Scientist: The target is a bacterial DUF3052 domain-containing protein: MAGYSGKSLVDKLGIKPRTRIAILNAPRGYRKTLGKLPPGVTVTATASGSFPFIHFFTPSRDILEAQLSALLRALAPAGTLWISWPKKSSGVETDITEDVVRAVALPTGLVDVKVAAIDGVWSGLKLVRRLKNRT

The starting binder is a nanobody, numbered sequentially along its chain: EVQLVESGGGTVQPGGSLRLSCEVSGTGFIILEMGWDRQAPGKQRELVATIIGDRRLKYADSVKGRFAISRDKDKNTVYLEMNNLKPEDTAVYYCDVYIFGLRRVRTEDSWGQGTQVTVSS

Structure prediction before any mutation:
């Protein structure tokens, strides 16, 4: 994944130039895994403000449930929220699956767009607001 | 809170072996990664080995083939088996962990006080 010249993780995630993004609770070395960011991207490790792109990592369902409203308050109306959890195959303790992420997120007015591998340990689900909820 | 207790350091001759241990205790967190760093006199701290979960291993190039990291997740203990030790392996070795805090909703590093490894003739 990292170092592959054809398609980058940045492109897969949809990170655009001149974008203020939030990356929350990322694993060690995640910035190396992302590689070169587009020009003008600024990265914040907190959800303070309004962001067109948020990527939230958690192994805990309770934490996801507790934080989701704050993530939504920080997400711009047309923004993308990526939620990532450890793959079962990673050996990292987790009570999150793809279906759990959907069960927690969809009732809040988000819709799932696609699932992707982030790296060998983490999976991600791309979420956006339903069109009716973007205002 | 997390507590880290390292052991197993000491003095050995070149070509010798040591096994370092680090027991991680406490509640309210999930261990994402466990590992070992080292710092030799006058040098920067460097990564030696890391285990993510219970199976994804990373090693510094200088120790590949000689060192082996492993984990006993029942005891939250990480080990570093060091074989064919060389004088350049002389350093203070630090256990570190990368955790997700169940009560604080954040990731963080924690590391111990270190254990001295000395390789001398």
């Amino acid at each position: 994944m990292a170092g592959y010249s054809g398609k980058s993780l940045v492109d897969k995630l949809g990170i655009k130039p001149r974008t203020r993004i939030a990356i929350l609770n990322a694993p060690r070395g995640y910035r190396k895994t992302l590689g070169k960011l587009p020009p003008g991207v600024t990265v914040t490790a907190t959800a303070s403000g309004s962001f067109p792109f948020i990527h939230f990592f958690t192994p805990s369902r309770d934490i996801l449930e507790a934080q989701l409203s704050a993530l939504l308050r920080a997400l711009a109306p047309a923004g993308t929220l990526w939620i990532s959890w450890p793959k079962k195959s990673s050996g990292v303790e987790t009570d999150i699956t793809e279906d759990v992420v959907r069960a927690v997120a969809l009732p809040t007015g988000l819709v799932d767009v696609k699932v992707a591998a982030i790296d060998g340990v983490w999976s991600g689900l791309k979420l956006v607001r339903r069109l009716k909820n973007r205002t | 809170e997390v507590q880290l207790v390292e052991s197993g350091g000491g003095t050995v001759q070149p070509g010798g072996s040591l096994r370092l241990s680090c027991e991680v205790s406490g509640t309210g967190f999930i261990i994402l990664e466990m590992g070992w760093d080292r710092q030799a006199p006058g040098k920067q701290r460097e990564l030696v080995a890391t285990i993510i979960g219970d199976r994804r291993l990373k090693y510094a190039d200088s120790v590949k083939g000689r060192f082996a990291i492993s984990r006993d997740k029942d005891k939250n203990t990480v080990y570093l088996e060091m074989n064919n030790l060389k004088p350049e392996d002389t350093a203070v070795y630090y256990c570190d962990v990368y955790i997700f805090g169940l009560r604080r909703v954040r990731t963080e590093d924690s590391w111990g006080q270190g254990t001295q490894v000395t390789v001398s003739s």

How does it sit?

Colleague: All structures and binding effects here are computed, not measured. The binder's CDR3 lies against target Asn25 to Arg28, Pro59, Ile63 and Gln67. CDR1 touches target Pro59 and Arg28, while CDR2 reaches the target loops around Ser90 and Val121.

Scientist: Binder Arg106 in CDR3 grazes target Asn25. How would p.Arg106Lys fare against the starting design?

Colleague: Likely better, so it becomes the running best. Lysine also just grazes Asn25, leaving the gain unexplained.

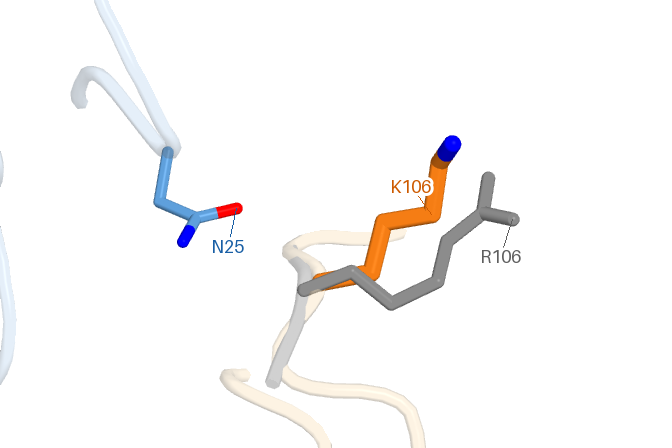
Binder p.Arg106Lys beside target Asn25, with the old side chain gray, the new one orange and target residues blue. Dashes in these pictures mark polar contacts in a single prediction; the text goes by what most predictions agree on, which may be fewer bonds.

Scientist: Binder Arg55 in CDR2 hydrogen-bonds to target Ser89's backbone, and CDR3's Phe100 rests against target Asn25, Thr58, Pro59 and Ile63. Is it fair to say p.Arg55Ser with p.Phe100Tyr outperforms the running best?

Colleague: No, it is predicted to underperform. Serine has no stable contact, while tyrosine keeps the packing and adds hydrogen bonds to target Asn25, Thr58 and the Phe57 backbone. Burying a hydroxyl may cost more than those bonds repay, but neither substitution is isolated.

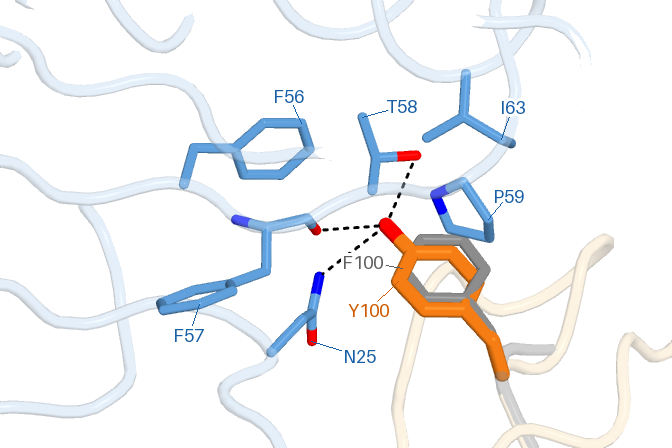
Binder p.Phe100Tyr among target Asn25, Phe57, Thr58, Pro59 and Ile63.

Scientist: CDR1's Ile31 brushes target Val92, and CDR2's Ile52 leans on target Val121. Does p.Ile31Asn with p.Ile52Met improve binding?

Colleague: No, predicted binding is far worse. The variant cannot be placed reliably, so contacts offer no explanation.

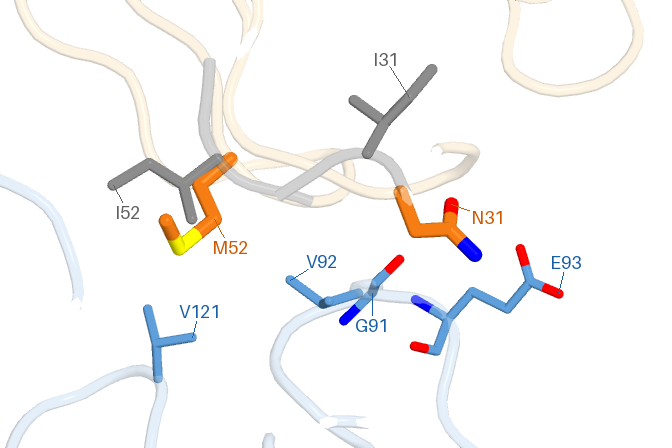
Binder p.Ile31Asn and p.Ile52Met, laid onto the earlier pose, near target Val92 and Val121.

Scientist: Return to binder Arg55, bonded to target Ser89, and binder Phe100, on the target's Pro59 patch. Compared with the running best, does p.Arg55Tyr with p.Phe100Ile bind better?

Colleague: No, predicted binding declines sharply. Tyrosine moves onto target Val121, and isoleucine misses target Thr58. A branched chain may cover this patch less well than a flat ring, though either substitution could be responsible.

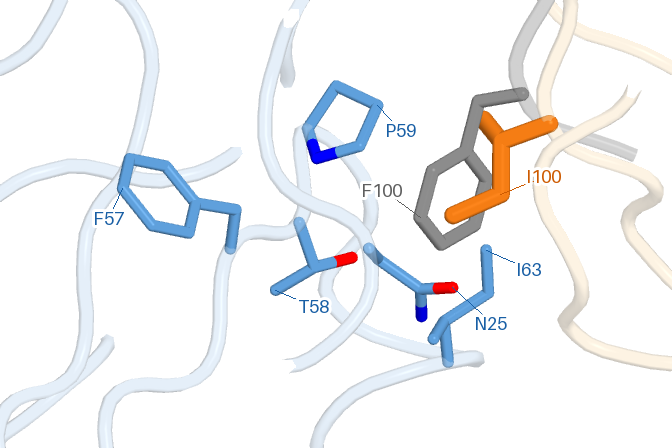
Binder p.Phe100Ile among target Asn25, Thr58, Pro59 and Ile63.

Scientist: CDR3's Asp109 forms a salt bridge with target Arg28. Say whether p.Asp109Tyr hurts or helps.

Colleague: Neither, in the predictions, so the running best stands. Tyrosine lies against Arg28, perhaps making up for the lost charge pair.

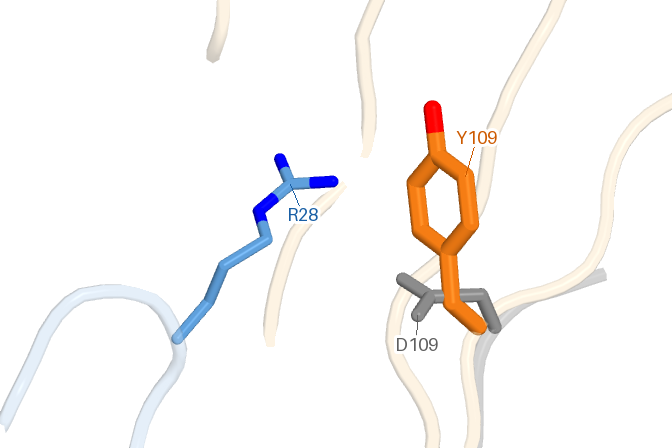
Binder p.Asp109Tyr beside target Arg28.

Scientist: Binder Asp96 and Asp109 both form salt bridges with target Arg28. How would p.Asp96Glu with p.Asp109Asn fare?

Colleague: Likely on par with the running best, so neither is kept. Glutamate preserves its bridge, while asparagine hardly reaches Arg28. The bridge from position 109 appears dispensable.

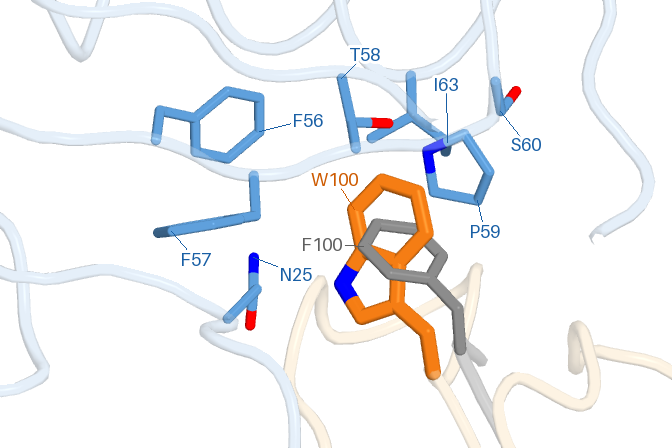
Binder p.Phe100Trp among target Asn25, Thr58, Pro59 and Ile63.

Scientist: One step comes just before that aspartate pair, from the same running best. With binder Ile52 against target Val121 and binder Phe100 on the Pro59 patch, is it true that p.Ile52Tyr with p.Phe100Trp comes out ahead?

Colleague: No, it is predicted to fall far behind. No reliable placement emerges. The larger rings may crowd the interface, but that is conjecture.

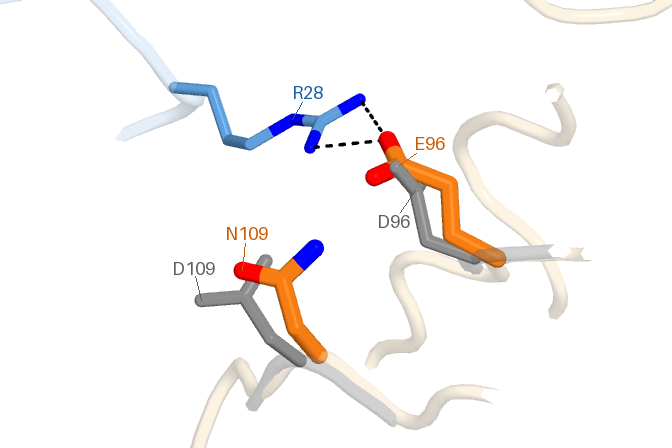
Binder p.Asp96Glu and p.Asp109Asn beside target Arg28.

Scientist: Binder Arg55 still bonds to target Ser89, and binder Asp109 to target Arg28. Does p.Arg55Pro with p.Asp109Thr improve binding?

Colleague: Yes, as predicted, and both join Lys106 in the running best. Proline makes no lasting contact, threonine hydrogen-bonds to Arg28, and binder Val105 and Thr107 lose backbone bonds to target Asn25. Those contacts don't explain the gain. Proline might stiffen CDR2, but the credit cannot be divided.

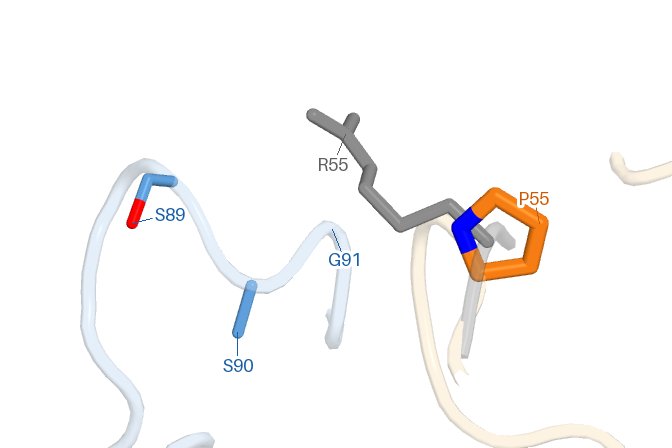
Binder p.Arg55Pro near target Ser89, Ser90 and Gly91.

Scientist: CDR1's Ile30 sits against target Pro59 and Glu93. Compared with the running best, does p.Ile30Thr bind better?

Colleague: No, computed binding drops steeply. Threonine keeps Pro59 but loses Glu93, suggesting that this spot needs a larger, nonpolar side chain.

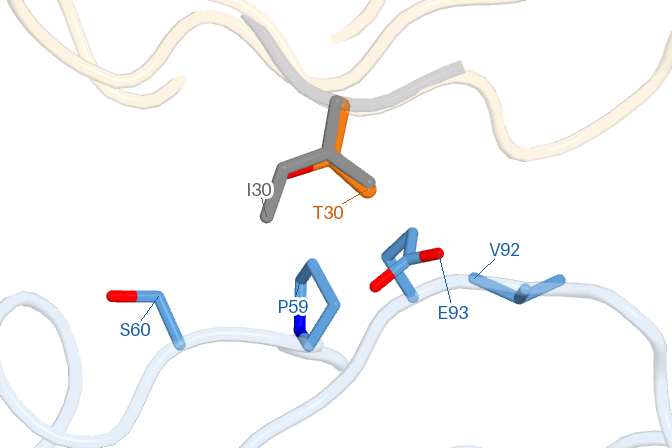
Binder p.Ile30Thr near target Pro59 and Glu93.

Scientist: CDR3's Val105 touches target Phe56, Ile63 and Gln67. Say whether p.Val105Gly hurts or helps.

Colleague: It is predicted to help, and is carried forward. The side-chain packing goes, but the backbones of binder Gly105 and Thr107 bond to target Asn25, and that of binder Arg104 to target Gln67. Binder Thr109 loses its bond to target Arg28. Removing the side chain probably lets the loop settle closer.

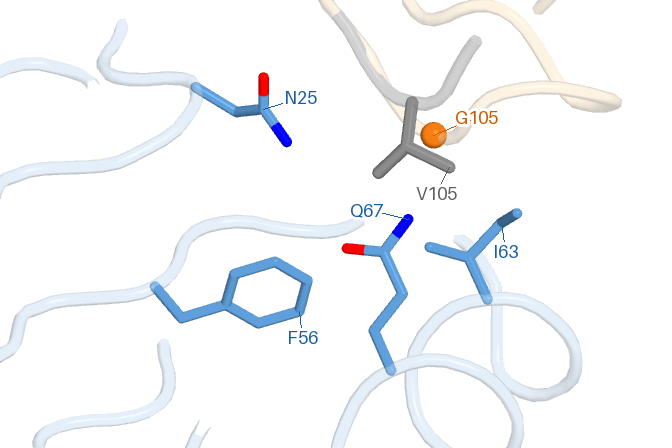
Binder p.Val105Gly near target Asn25, Phe56, Ile63 and Gln67.

Scientist: CDR1's Leu32 meets target Trp122. CDR2's Arg56 lies along target Gly120 and Val121, bonding to the Gly120 backbone. How would p.Leu32Trp with p.Arg56Leu fare?

Colleague: Likely far worse than the running best. Tryptophan adds contact with target Pro27 and Pro59, while leucine only skims Val121. Either crowding or the loss of arginine's reach and hydrogen bond could account for it.

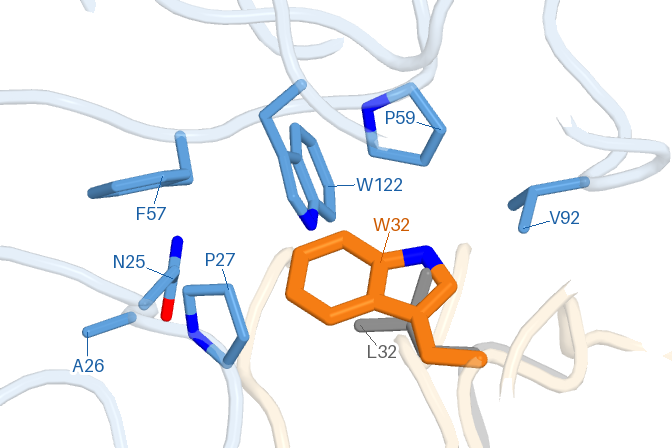
Binder p.Leu32Trp near target Pro27, Pro59 and Trp122.

Scientist: CDR3's Thr107 rests on target Asn25 and bonds to it through its own backbone. Is it fair to say p.Thr107Gln outperforms the running best?

Colleague: No, it is expected to underperform badly. Glutamine still touches Asn25 and bonds to that residue's backbone, but binder Glu33 loses its bond to target Arg28's backbone, and CDR2's contacts shift. The longer chain may nudge the binder out of position.

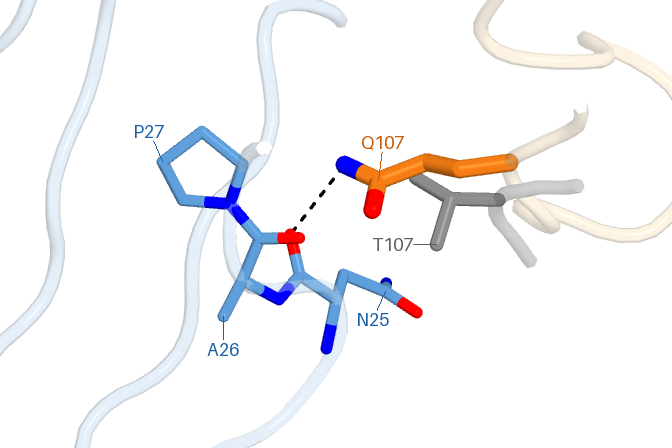
Binder p.Thr107Gln beside target Asn25, Ala26 and Pro27.

Scientist: In CDR3, Gly101 skims target Ile63, and Gly105 has its backbone bond to target Asn25. Does p.Gly101Asp with p.Gly105Thr improve binding?

Colleague: No, modelled binding worsens. Aspartate finds no steady partner, and threonine touches target Gln67 without the Asn25 bond. The loop may need glycine's compactness at one or both positions.

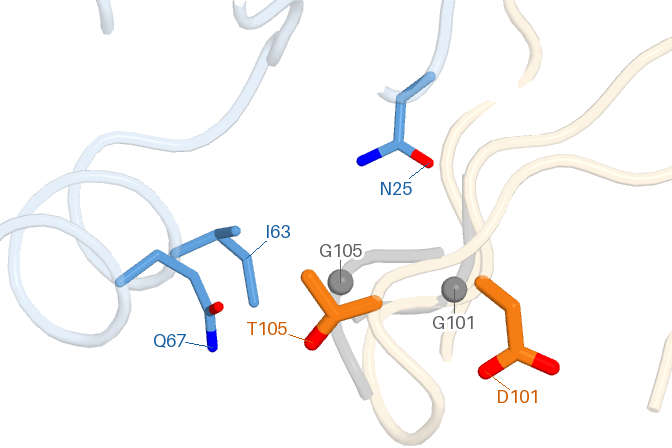
Binder p.Gly101Asp and p.Gly105Thr near target Asn25, Ile63 and Gln67.

Scientist: This step changes only binder Gly105, bonded to target Asn25. Compared with the running best, does p.Gly105Pro bind better?

Colleague: No, predicted binding declines. Proline keeps that bond and adds contact with target Ile63 and Gln67, so the bond alone seems insufficient. Glycine's small size or flexibility probably matters too.

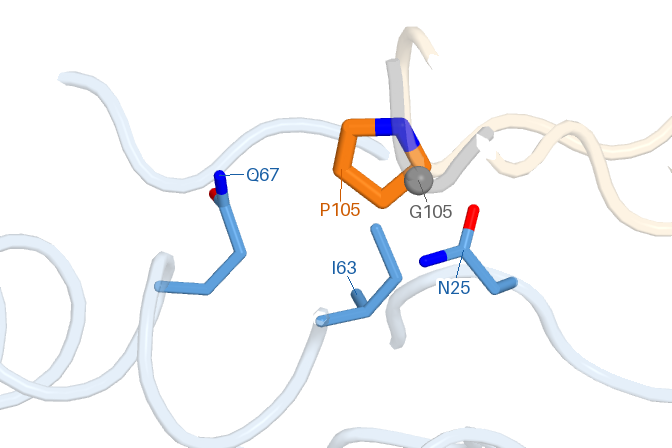
Binder p.Gly105Pro near target Asn25, Ile63 and Gln67.

Scientist: At that same glycine, with its bond to target Asn25, say whether p.Gly105Tyr hurts or helps.

Colleague: It is predicted to hurt greatly. Tyrosine lies against target Ile63, Ala66 and Gln67, but the Asn25 bond disappears, along with some CDR1 and CDR2 contacts. The ring plausibly props the loop away.

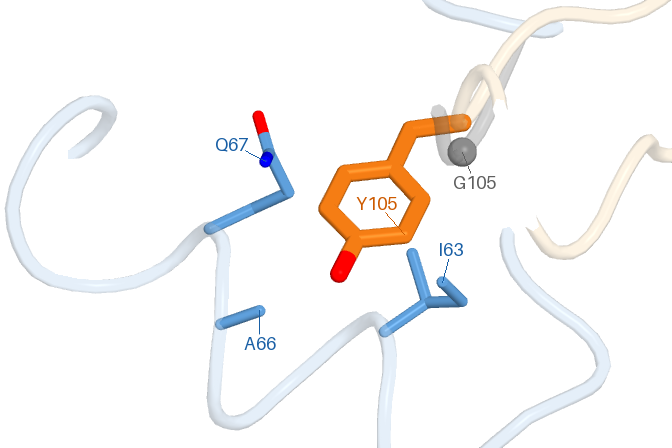
Binder p.Gly105Tyr beside target Ile63, Ala66 and Gln67.

Scientist: CDR3's Tyr98 covers target Ala26, Pro27 and Arg28 and hydrogen-bonds to Ala26's backbone. How would p.Tyr98Phe fare?

Colleague: Likely worse than the running best. Phenylalanine keeps Pro27 and Arg28 but loses both the packing and the bond at Ala26. Since only the hydroxyl is removed, it probably anchors the ring.

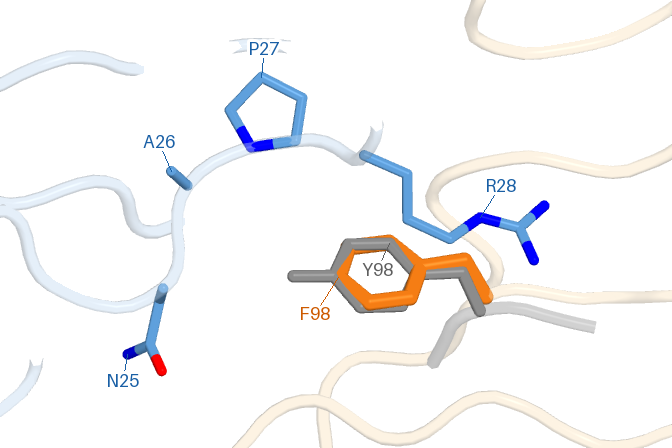
Binder p.Tyr98Phe beside target Ala26, Pro27 and Arg28.

Scientist: Which design is best overall?

Colleague: The one carrying p.Arg55Pro, p.Val105Gly, p.Arg106Lys and p.Asp109Thr. It is predicted to bind far better than the start, with a confidently modelled interface: EVQLVESGGGTVQPGGSLRLSCEVSGTGFIILEMGWDRQAPGKQRELVATIIGDPRLKYADSVKGRFAISRDKDKNTVYLEMNNLKPEDTAVYYCDVYIFGLRRGKTETSWGQGTQVTVSS

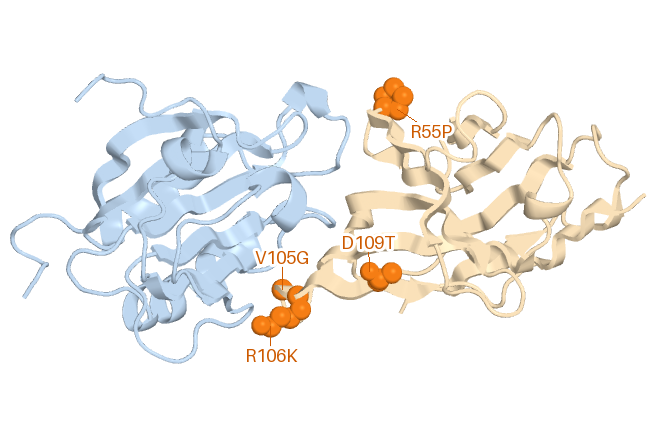
The final complex, with the target pale blue, the binder pale orange and side chains that differ from the start as orange spheres.

Scientist: What does this target want from a binder?

Colleague: The predictions favor a CDR3 whose backbone bonds to target Asn25 and Gln67, with glycine at binder position 105, lysine at 106 and compact threonine at 107. They favor binder Tyr98 with its hydroxyl, and nonpolar Ile30 against target Pro59. Binder Phe100, Ile52, Leu32 and Arg56 look worth keeping, though they change only in paired substitutions. Target Arg28 pairs with the binder's acidic Glu33 and Asp96, while position 109 needs no charge; threonine there is favored together with Pro55.

They disfavor bulk at binder position 105, a longer chain at 107 and a smaller polar residue at 30. Extra contacts alone are a poor guide, since several variants gain them locally and are still predicted to bind worse.